# Designing a minibinder against a Hymenobacter LRR protein

The target is a disease resistance R13L4/SHOC-2-like LRR domain-containing protein from Hymenobacter.

Target sequence: MSFQDPYFHYQRWLPFRHWFGPKQWTSLPQALKYAGRVRKLALALTDDLAPHAADFARLTRLRYLDLQGWSGPPLTGQPSFALPDTMGNLTELRELLMLNLALSEVPPWLPNLTQLCYLMIRGTDITELPTDFGRLQRLELLRIENCVFPLRTLPSSFRELTTLRRLSFADTYVRHLPIDHLPPGLTHLQLSWSSQLAGVDFDALHQRFPRLQLQINGVK

Starting binder sequence: MTEEDRKKDREYYERKSKKLRKELREEFEKRFKPYEDRFDPEVIRRFIDETVDRIMEAAEKRFEEKER

The two are predicted to dock like this:
């Protein structure tokens, strides 16, 4: 609830389109019959997407992509999901959700998706973010939640995310949260109560962001 | 990386891995639900246990590599 952000409702910021908003497709073969007109795709994944690399290259107008895994690796042989490089060509993408995927790294093509406004990475095996993450110049909401491994730190390019307002690390341990790397326009920060909060300099946080709405979830 | 940092990382991972193991078992149980009358329940249970163990063993190896 606390991070059900109004920016997540793209179809509602266009009132005329609210009544006739784009169809959300849940079948890749069916979506491909209408490739150039597909705006929203939500897939439940049990296997790797590498065999579908060419298919994603055809979805050039995609604006919303939700990839829901099953928390484990692909059923067919690979130790982690591979998200094909052609997904970096989805340059109109505004919302990307990668949930419950055994994903060992943030895909290196992800910072190329410069139209992204909303990014959620939840339930994955990542330990760091790409050093050029600051290229996401339209990003307004970032949720990196329920990670299996501790997140080591934030890249210095995070301070370049001038549009980012809401940042969540719910159920995620961030070993080093460098306050001077945080985006200058940040208004909401979510962390989790745990022994892992020792890496957070709360005095520096308050000094830099005196009006920040800080939420700390969980039990002490 | 200090020894205290390793202890905190290990405590965090142990909590998350327990949650992950539960989620994996639940997902496999859902996948086999439509087939419960076609297979010996003990065979299904053993397959699930062994598969979850293999996945968790791989995750533990990745965690240990990151501790180094």
């Amino acid at each position: 609830m606390s991070f059900q952000d109004p920016y997540f409702h793209y179809q509602r910021w266009l009132p005329f389109r609210h009544w006739f908003g784009p169809k959300q497709w849940t079948s890749l073969p069916q979506a491909l019959k209408y490739a150039g007109r597909v705006r929203k795709l939500a897939l439940a994944l049990t296997d790797d997407l590498a065999p579908h690399a060419a298919d994603f290259a055809r979805l050039t107008r995609l604006r919303y992509l939700d990839l829901q895994g099953w928390s484990g690796p692909p059923l067919t042989g690979q130790p982690s999901f591979a998200l094909p490089d052609t997904m970096g060509n989805l340059t109109e993408l505004r919302e990307l959700l990668m949930l419950n995927l055994a994903l060992s790294e943030v895909p290196p093509w992800l910072p190329n998706l410069t139209q992204l406004c909303y990014l959620m990475i939840r339930g994955t095996d990542i330990t760091e973010l790409p050093t050029d993450f600051g290229r996401l110049q339209r990003l307004e909401l970032l949720r990196i939640e329920n990670c299996v491994f501790p997140l080591r730190t934030l890249p210095s390019s995070f301070r370049e995310l001038t549009t980012l307002r809401r940042l969540s690390f719910a159920d995620t341990y961030v070993r080093h949260l460098p306050i001077d790397h945080l985006p200058p326009g940040l208004t909401h920060l979510q962390l989790s109560w745990s022994s892992q909060l020792a890496g957070v300099d709360f005095d520096a946080l308050h000094q830099r962001f005196p009006r920040l709405q800080l939420q700390i979830n969980g039990v002490k | 990386m200090t020894e205290e940092d390793r202890k905190k990382d290990r405590e965090y991972y142990e909590r998350k891995s327990k949650k992950l193991r539960k989620e994996l078992r639940e997902e496999f149980e859902k996948r086999f639900k439509p087939y419960e009358d076609r297979f010996d329940p003990e065979v299904i249970r053993r397959f699930i246990d062994e598969t979850v163990d293999r996945i968790m063993e791989a995750a533990e190896k990745r965690f240990e590599e990151k501790e180094r």

All structures and outcomes here are computed predictions, and real binding may differ.

## Across the two helices

Trial 1 is K19R+A59K. On helix 1 of the binder, Lys19 hydrogen-bonds to the target's Asn146; on helix 2, Ala59 only grazes the target's Phe149. The pair comes out far ahead of the starting binder in the prediction and is kept. Arg19 and the binder's Lys16 now form salt bridges with the target's Asp171. Lys59 takes over the bridge to the target's Asp125 from the binder's Arg62, which turns to the target's Ser104. Better charge pairing probably helps, though neither change can be credited alone.

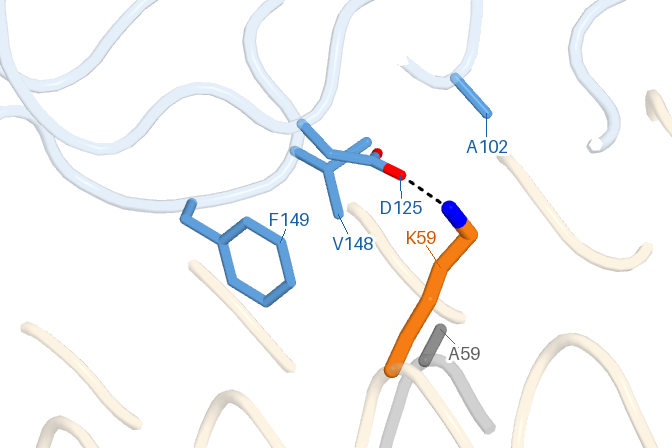
A59K near the target's Ala102, Asp125, Val148 and Phe149, with the old side chain gray, the new one orange and target residues blue. These views use one predicted model apiece and draw its polar contacts as dashes; only those that persist from model to model count as bonds in the text.

Trial 2, K16R+R19H, changes both binder residues that bridge to the target's Asp171; Lys16 also bonds to that residue's backbone and to Asn146. The modelled interaction gets much weaker than in the best design so far. Arg16 keeps the Asn146 bond, but His19, shorter and usually uncharged, finds no steady partner. Leaving Asp171 unpaired is a plausible cause.

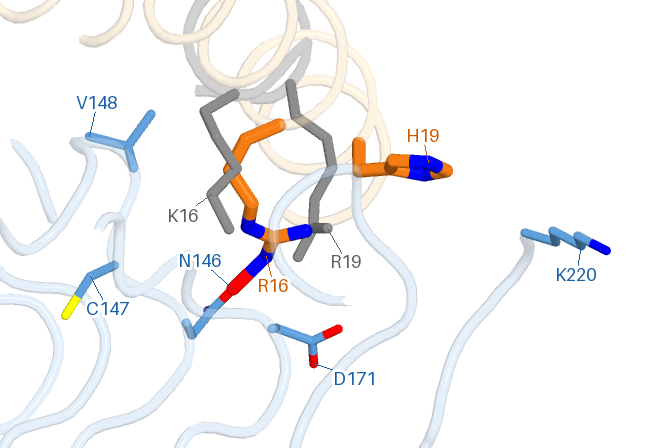
K16R+R19H near the target's Asn146, Val148 and Asp171.

## Helix 1 and the N-terminus

Trial 3 makes Y12K+Y13D. The binder's Tyr12 hydrogen-bonds to the target's backbone at Cys147 and Asp171 and lies against Phe149, Pro150, Thr172 and Tyr173. Its neighbour Tyr13 covers the target's Val148 and Phe149. This variant is far less likely to bind, by the model, which cannot place it reliably. Charged side chains are presumably poor substitutes for rings on this largely hydrophobic surface.

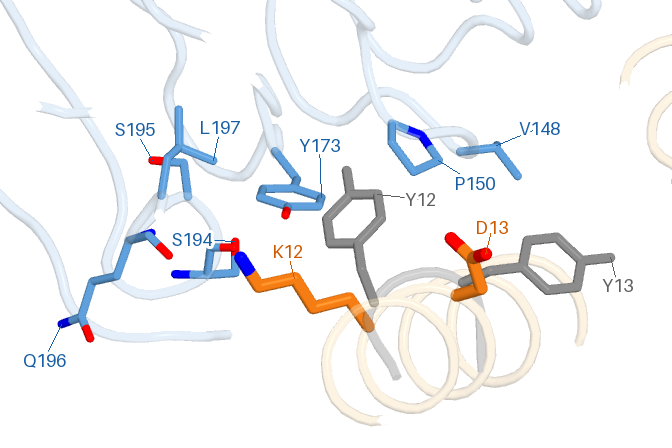
Y12K+Y13D, laid onto the earlier design's pose, near the target's Val148, Pro150 and Tyr173.

In trial 4, D9R+L24I, the binder's Asp9 starts out against the target's Pro150 and salt-bridged to Arg175, while Leu24 rests on the target's Trp70 and Ser71. The changes are predicted to weaken binding greatly, and no dependable binding position emerges. Arginine might repel Arg175, and isoleucine, branched close to the backbone, might fit Trp70 less well.

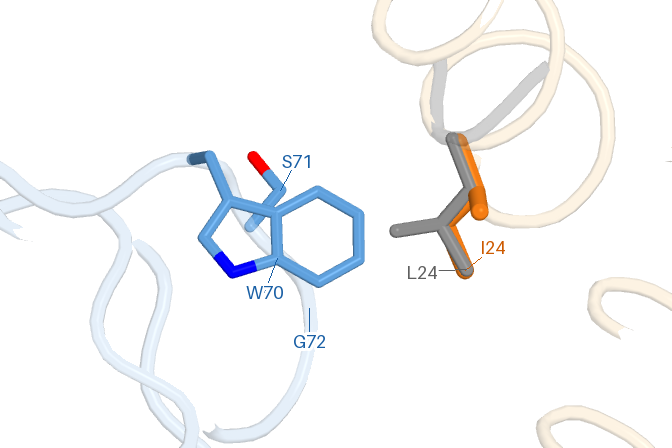
L24I, laid onto the earlier design's pose, beside the target's Trp70, Ser71 and Gly72.

Trial 5 is M1L, at the binder's N-terminus, where Met1 only brushes the target's Arg175. Predicted binding is essentially unchanged, and Met1 stays. Leucine merely skims the target's Arg152 and Arg175, so little seems to depend on this residue.

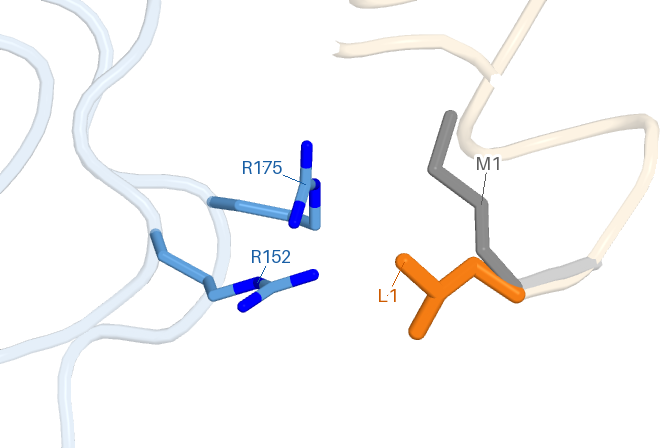
M1L near the target's Arg152 and Arg175.

Trial 6 combines K8N+L20E. The binder's Lys8 leans on the target's Tyr173, and Leu20 lightly touches the target's Ser71 and Val148. The variant comes out behind in the prediction. Asn8 hardly reaches Tyr173, and Glu20 sits close to the target's Asp125. Repulsion between these acids is a likely cost.

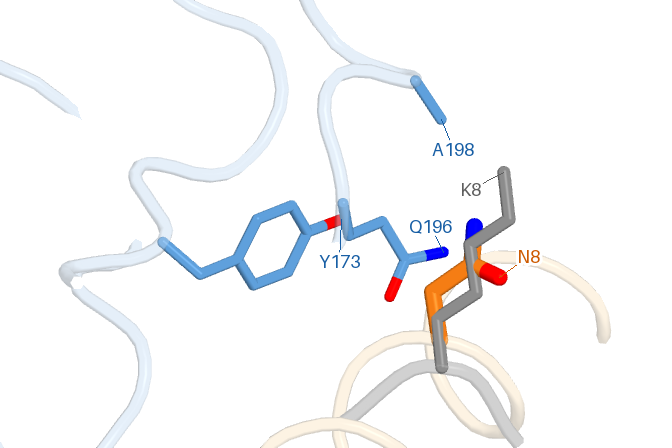
K8N near the target's Tyr173, Gln196 and Ala198.

## Positions 8 to 16 and partners on helix 2

Trial 7, R15V+V43A, changes a residue on each helix, neither in steady contact with the target. The result is expected to be a stronger binder and becomes the best design so far. Val15 settles against the target's Trp193, as does the binder's Tyr12, while Ala43 still has no partner. The new hydrophobic contact may explain the gain, but an indirect effect of V43A cannot be excluded.

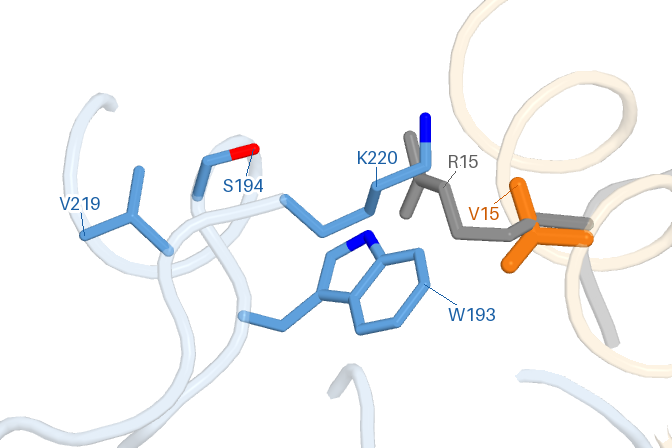
R15V near the target's Trp193, Ser194 and Val219.

Trial 8 makes K8S, shortening a binder side chain that now touches the target's Tyr173 and Ser195. The prediction comes out about level, so Lys8 remains. Serine still meets Tyr173, suggesting that neither length nor charge is needed here. That also points toward L20E as the likelier problem in trial 6.

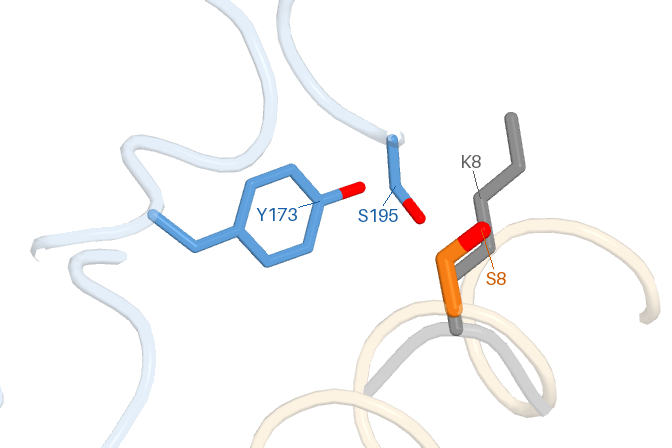
K8S beside the target's Tyr173 and Ser195.

Trial 9 is K16R+R62K. The binder's Lys16 engages the target's Asn146, Val148 and Asp171. Arg62 hydrogen-bonds to the target's backbone at Ser104 and Asp125 and lies against Ser104 and Phe149. The modelled interaction gets weaker. Arg16 adds a bond to the target's Cys147 backbone but lacks the Asp171 salt bridge, as in trial 2. Lys62 keeps the backbone bonds but loses the packing on Ser104. Preserving charge, it appears, need not preserve fit.

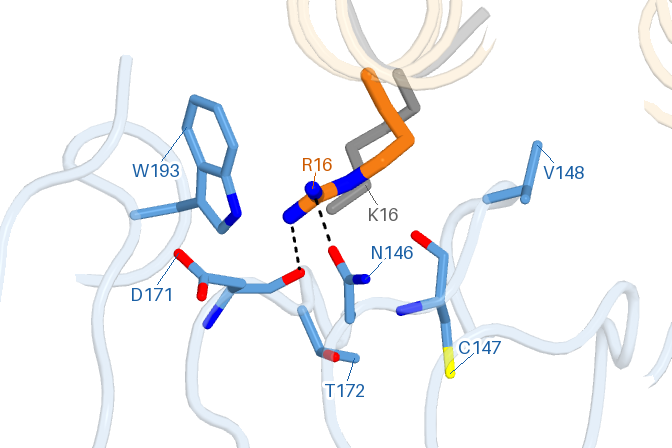
K16R among the target's Asn146, Cys147, Val148 and Asp171.

Trial 10, V15D, replaces the binder valine resting on the target's Trp193. This is predicted to weaken binding. Asp15 makes no lasting contact, the binder's Tyr12 leaves Trp193, and Lys16 loses its bridge to the target's Asp171. Because this change is made alone, it supports the inference that position 15 prefers a hydrophobic side chain.

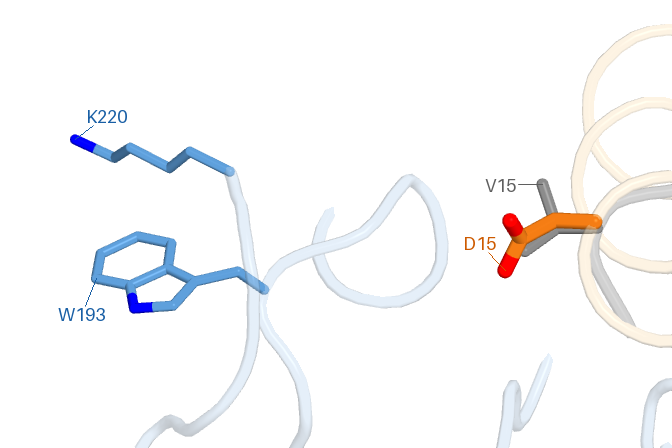
V15D near the target's Trp193 and Lys220.

Trial 11 is Y12E+R62K. The binder's Tyr12 spans the target from Phe149 to Trp193 and bonds to its backbone, while Arg62 contacts the target's Ser104, Asp125 and Phe149. The variant falls far behind in the prediction. Lys62 keeps most of its contacts. Glu12 touches the target's Tyr173 and hydrogen-bonds to Ser195, but gives up tyrosine's other partners, and the binder's Val15 loses Trp193. Taken with trial 3, this suggests that Tyr12 is an anchor.

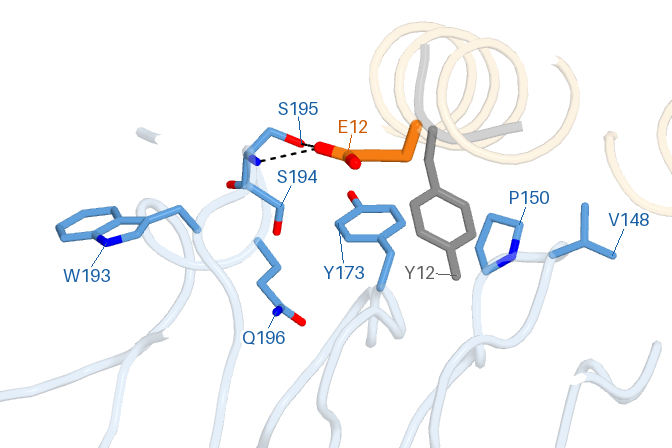
Y12E near the target's Pro150, Tyr173, Trp193 and Ser195.

Trial 12 brings K8R+V15I, where the binder's Lys8 touches the target's Tyr173 and Ser195, and Val15 touches Trp193. The modelled interaction holds steady, and neither change is kept. Both replacements meet the same partners, so isoleucine seems to serve about as well as valine.

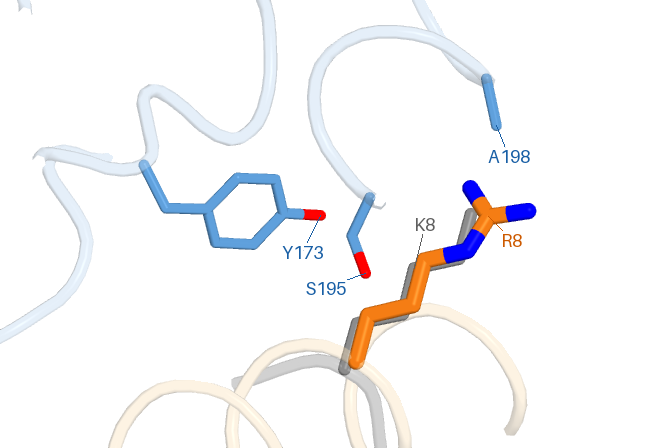
K8R near the target's Tyr173, Ser195 and Ala198.

## The C-terminal loop and the flanks of helix 1

Trial 13 makes E67F in the loop after helix 2, where the binder's Glu67 has no steady target contact. The change is predicted to strengthen binding and is carried forward. Phe67 lies against the target's Thr127, Phe149, Pro150 and Arg152, and the binder's Asp5 gains a hydrogen bond to the target's His176. The ring probably extends the hydrophobic cover around Phe149.

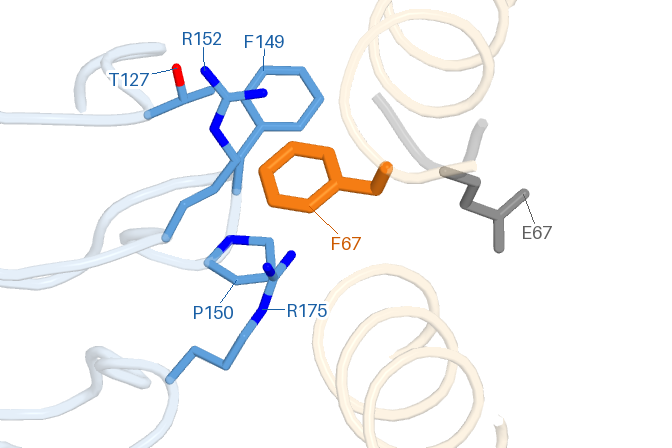
E67F among the target's Thr127, Phe149, Pro150 and Arg152.

Trial 14 is K8L+F28Y. The binder's Lys8 rests on the target's Tyr173, and Phe28 on the target's Trp70. The variant is about as likely to bind, by the model, as the best design so far, which stands. Both contacts persist, and tyrosine's added hydroxyl finds no target hydrogen bond.

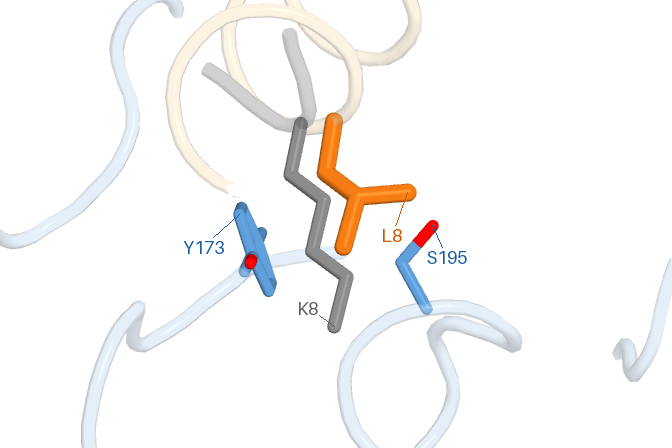
K8L near the target's Tyr173 and Ser195.

Trial 15, D9Q+L24S, alters the binder's Asp9, paired with the target's Arg175, and Leu24, seated on the target's Trp70 and Ser71. The result is expected to be a much weaker binder. Gln9 offers Arg175 a hydrogen bond in place of the salt bridge, Ser24 scarcely reaches Trp70, and the binder's Asp5 loses the target's His176. As in trial 4, both positions change together, so either or both could be responsible.

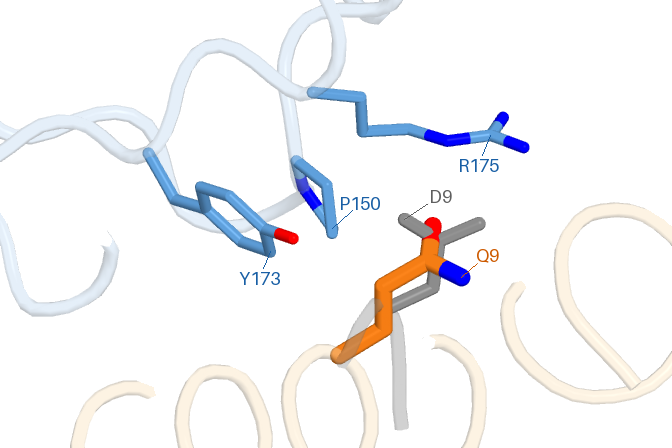
D9Q beside the target's Pro150, Tyr173 and Arg175.

Trial 16 makes K8L alone, at the binder's contact with the target's Tyr173. Predicted binding barely moves, and Lys8 stays. Leucine keeps the contact, again suggesting a tolerant position.

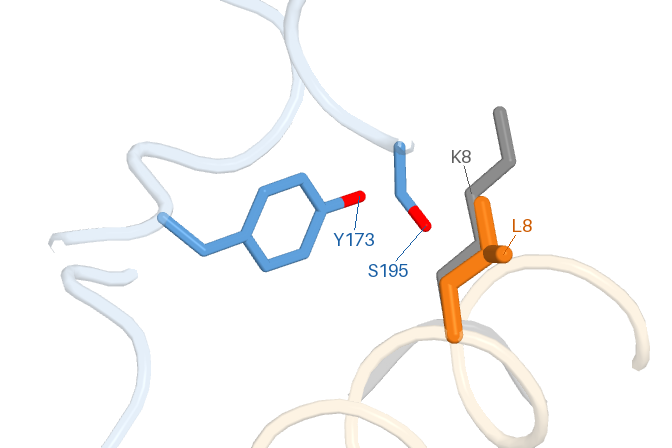
K8L beside the target's Tyr173 and Ser195.

## The whole interface

The best design overall comes from trial 13 and carries R15V+K19R+V43A+A59K+E67F. It comes out far ahead of the starting binder in the prediction, with a confidently modelled interface.

Final sequence: MTEEDRKKDREYYEVKSKRLRKELREEFEKRFKPYEDRFDPEAIRRFIDETVDRIMEAKEKRFEEKFR

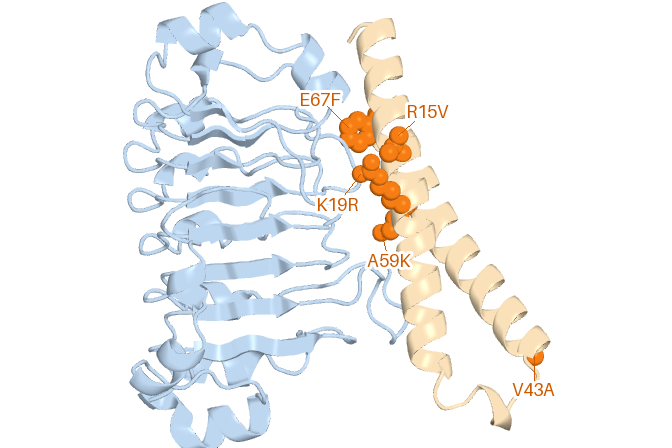
The final complex, with the target pale blue, the binder pale orange and side chains that differ from the start as orange spheres.

The predictions favor aromatic cover over the target's Val148, Phe149 and Pro150, supplied by the binder's Tyr12, Tyr13, Phe63 and Phe67, with Tyr12 also bonding to the target's backbone. They favor valine or isoleucine at binder position 15 against the target's Trp193, and leucine at 24 with an aromatic ring at 28 against its Trp70.

Around that core, the favored binder has Asp9 opposite the target's Arg175, Lys59 opposite Asp125, Lys16 at Asn146 and Asp171, and Arg62 at Ser104. These preferences rest on paired changes and are less certain individually. So is Arg19, which has no steady target contact in the final model. Binder positions 1 and 8 appear tolerant.

The predictions argue against charged residues at binder positions 12 and 13, an acid at 15 or 20, and losing the acid at 9 together with the leucine at 24. They also favor leaving Lys16 and Arg62 as they are, even when a replacement carries the same charge.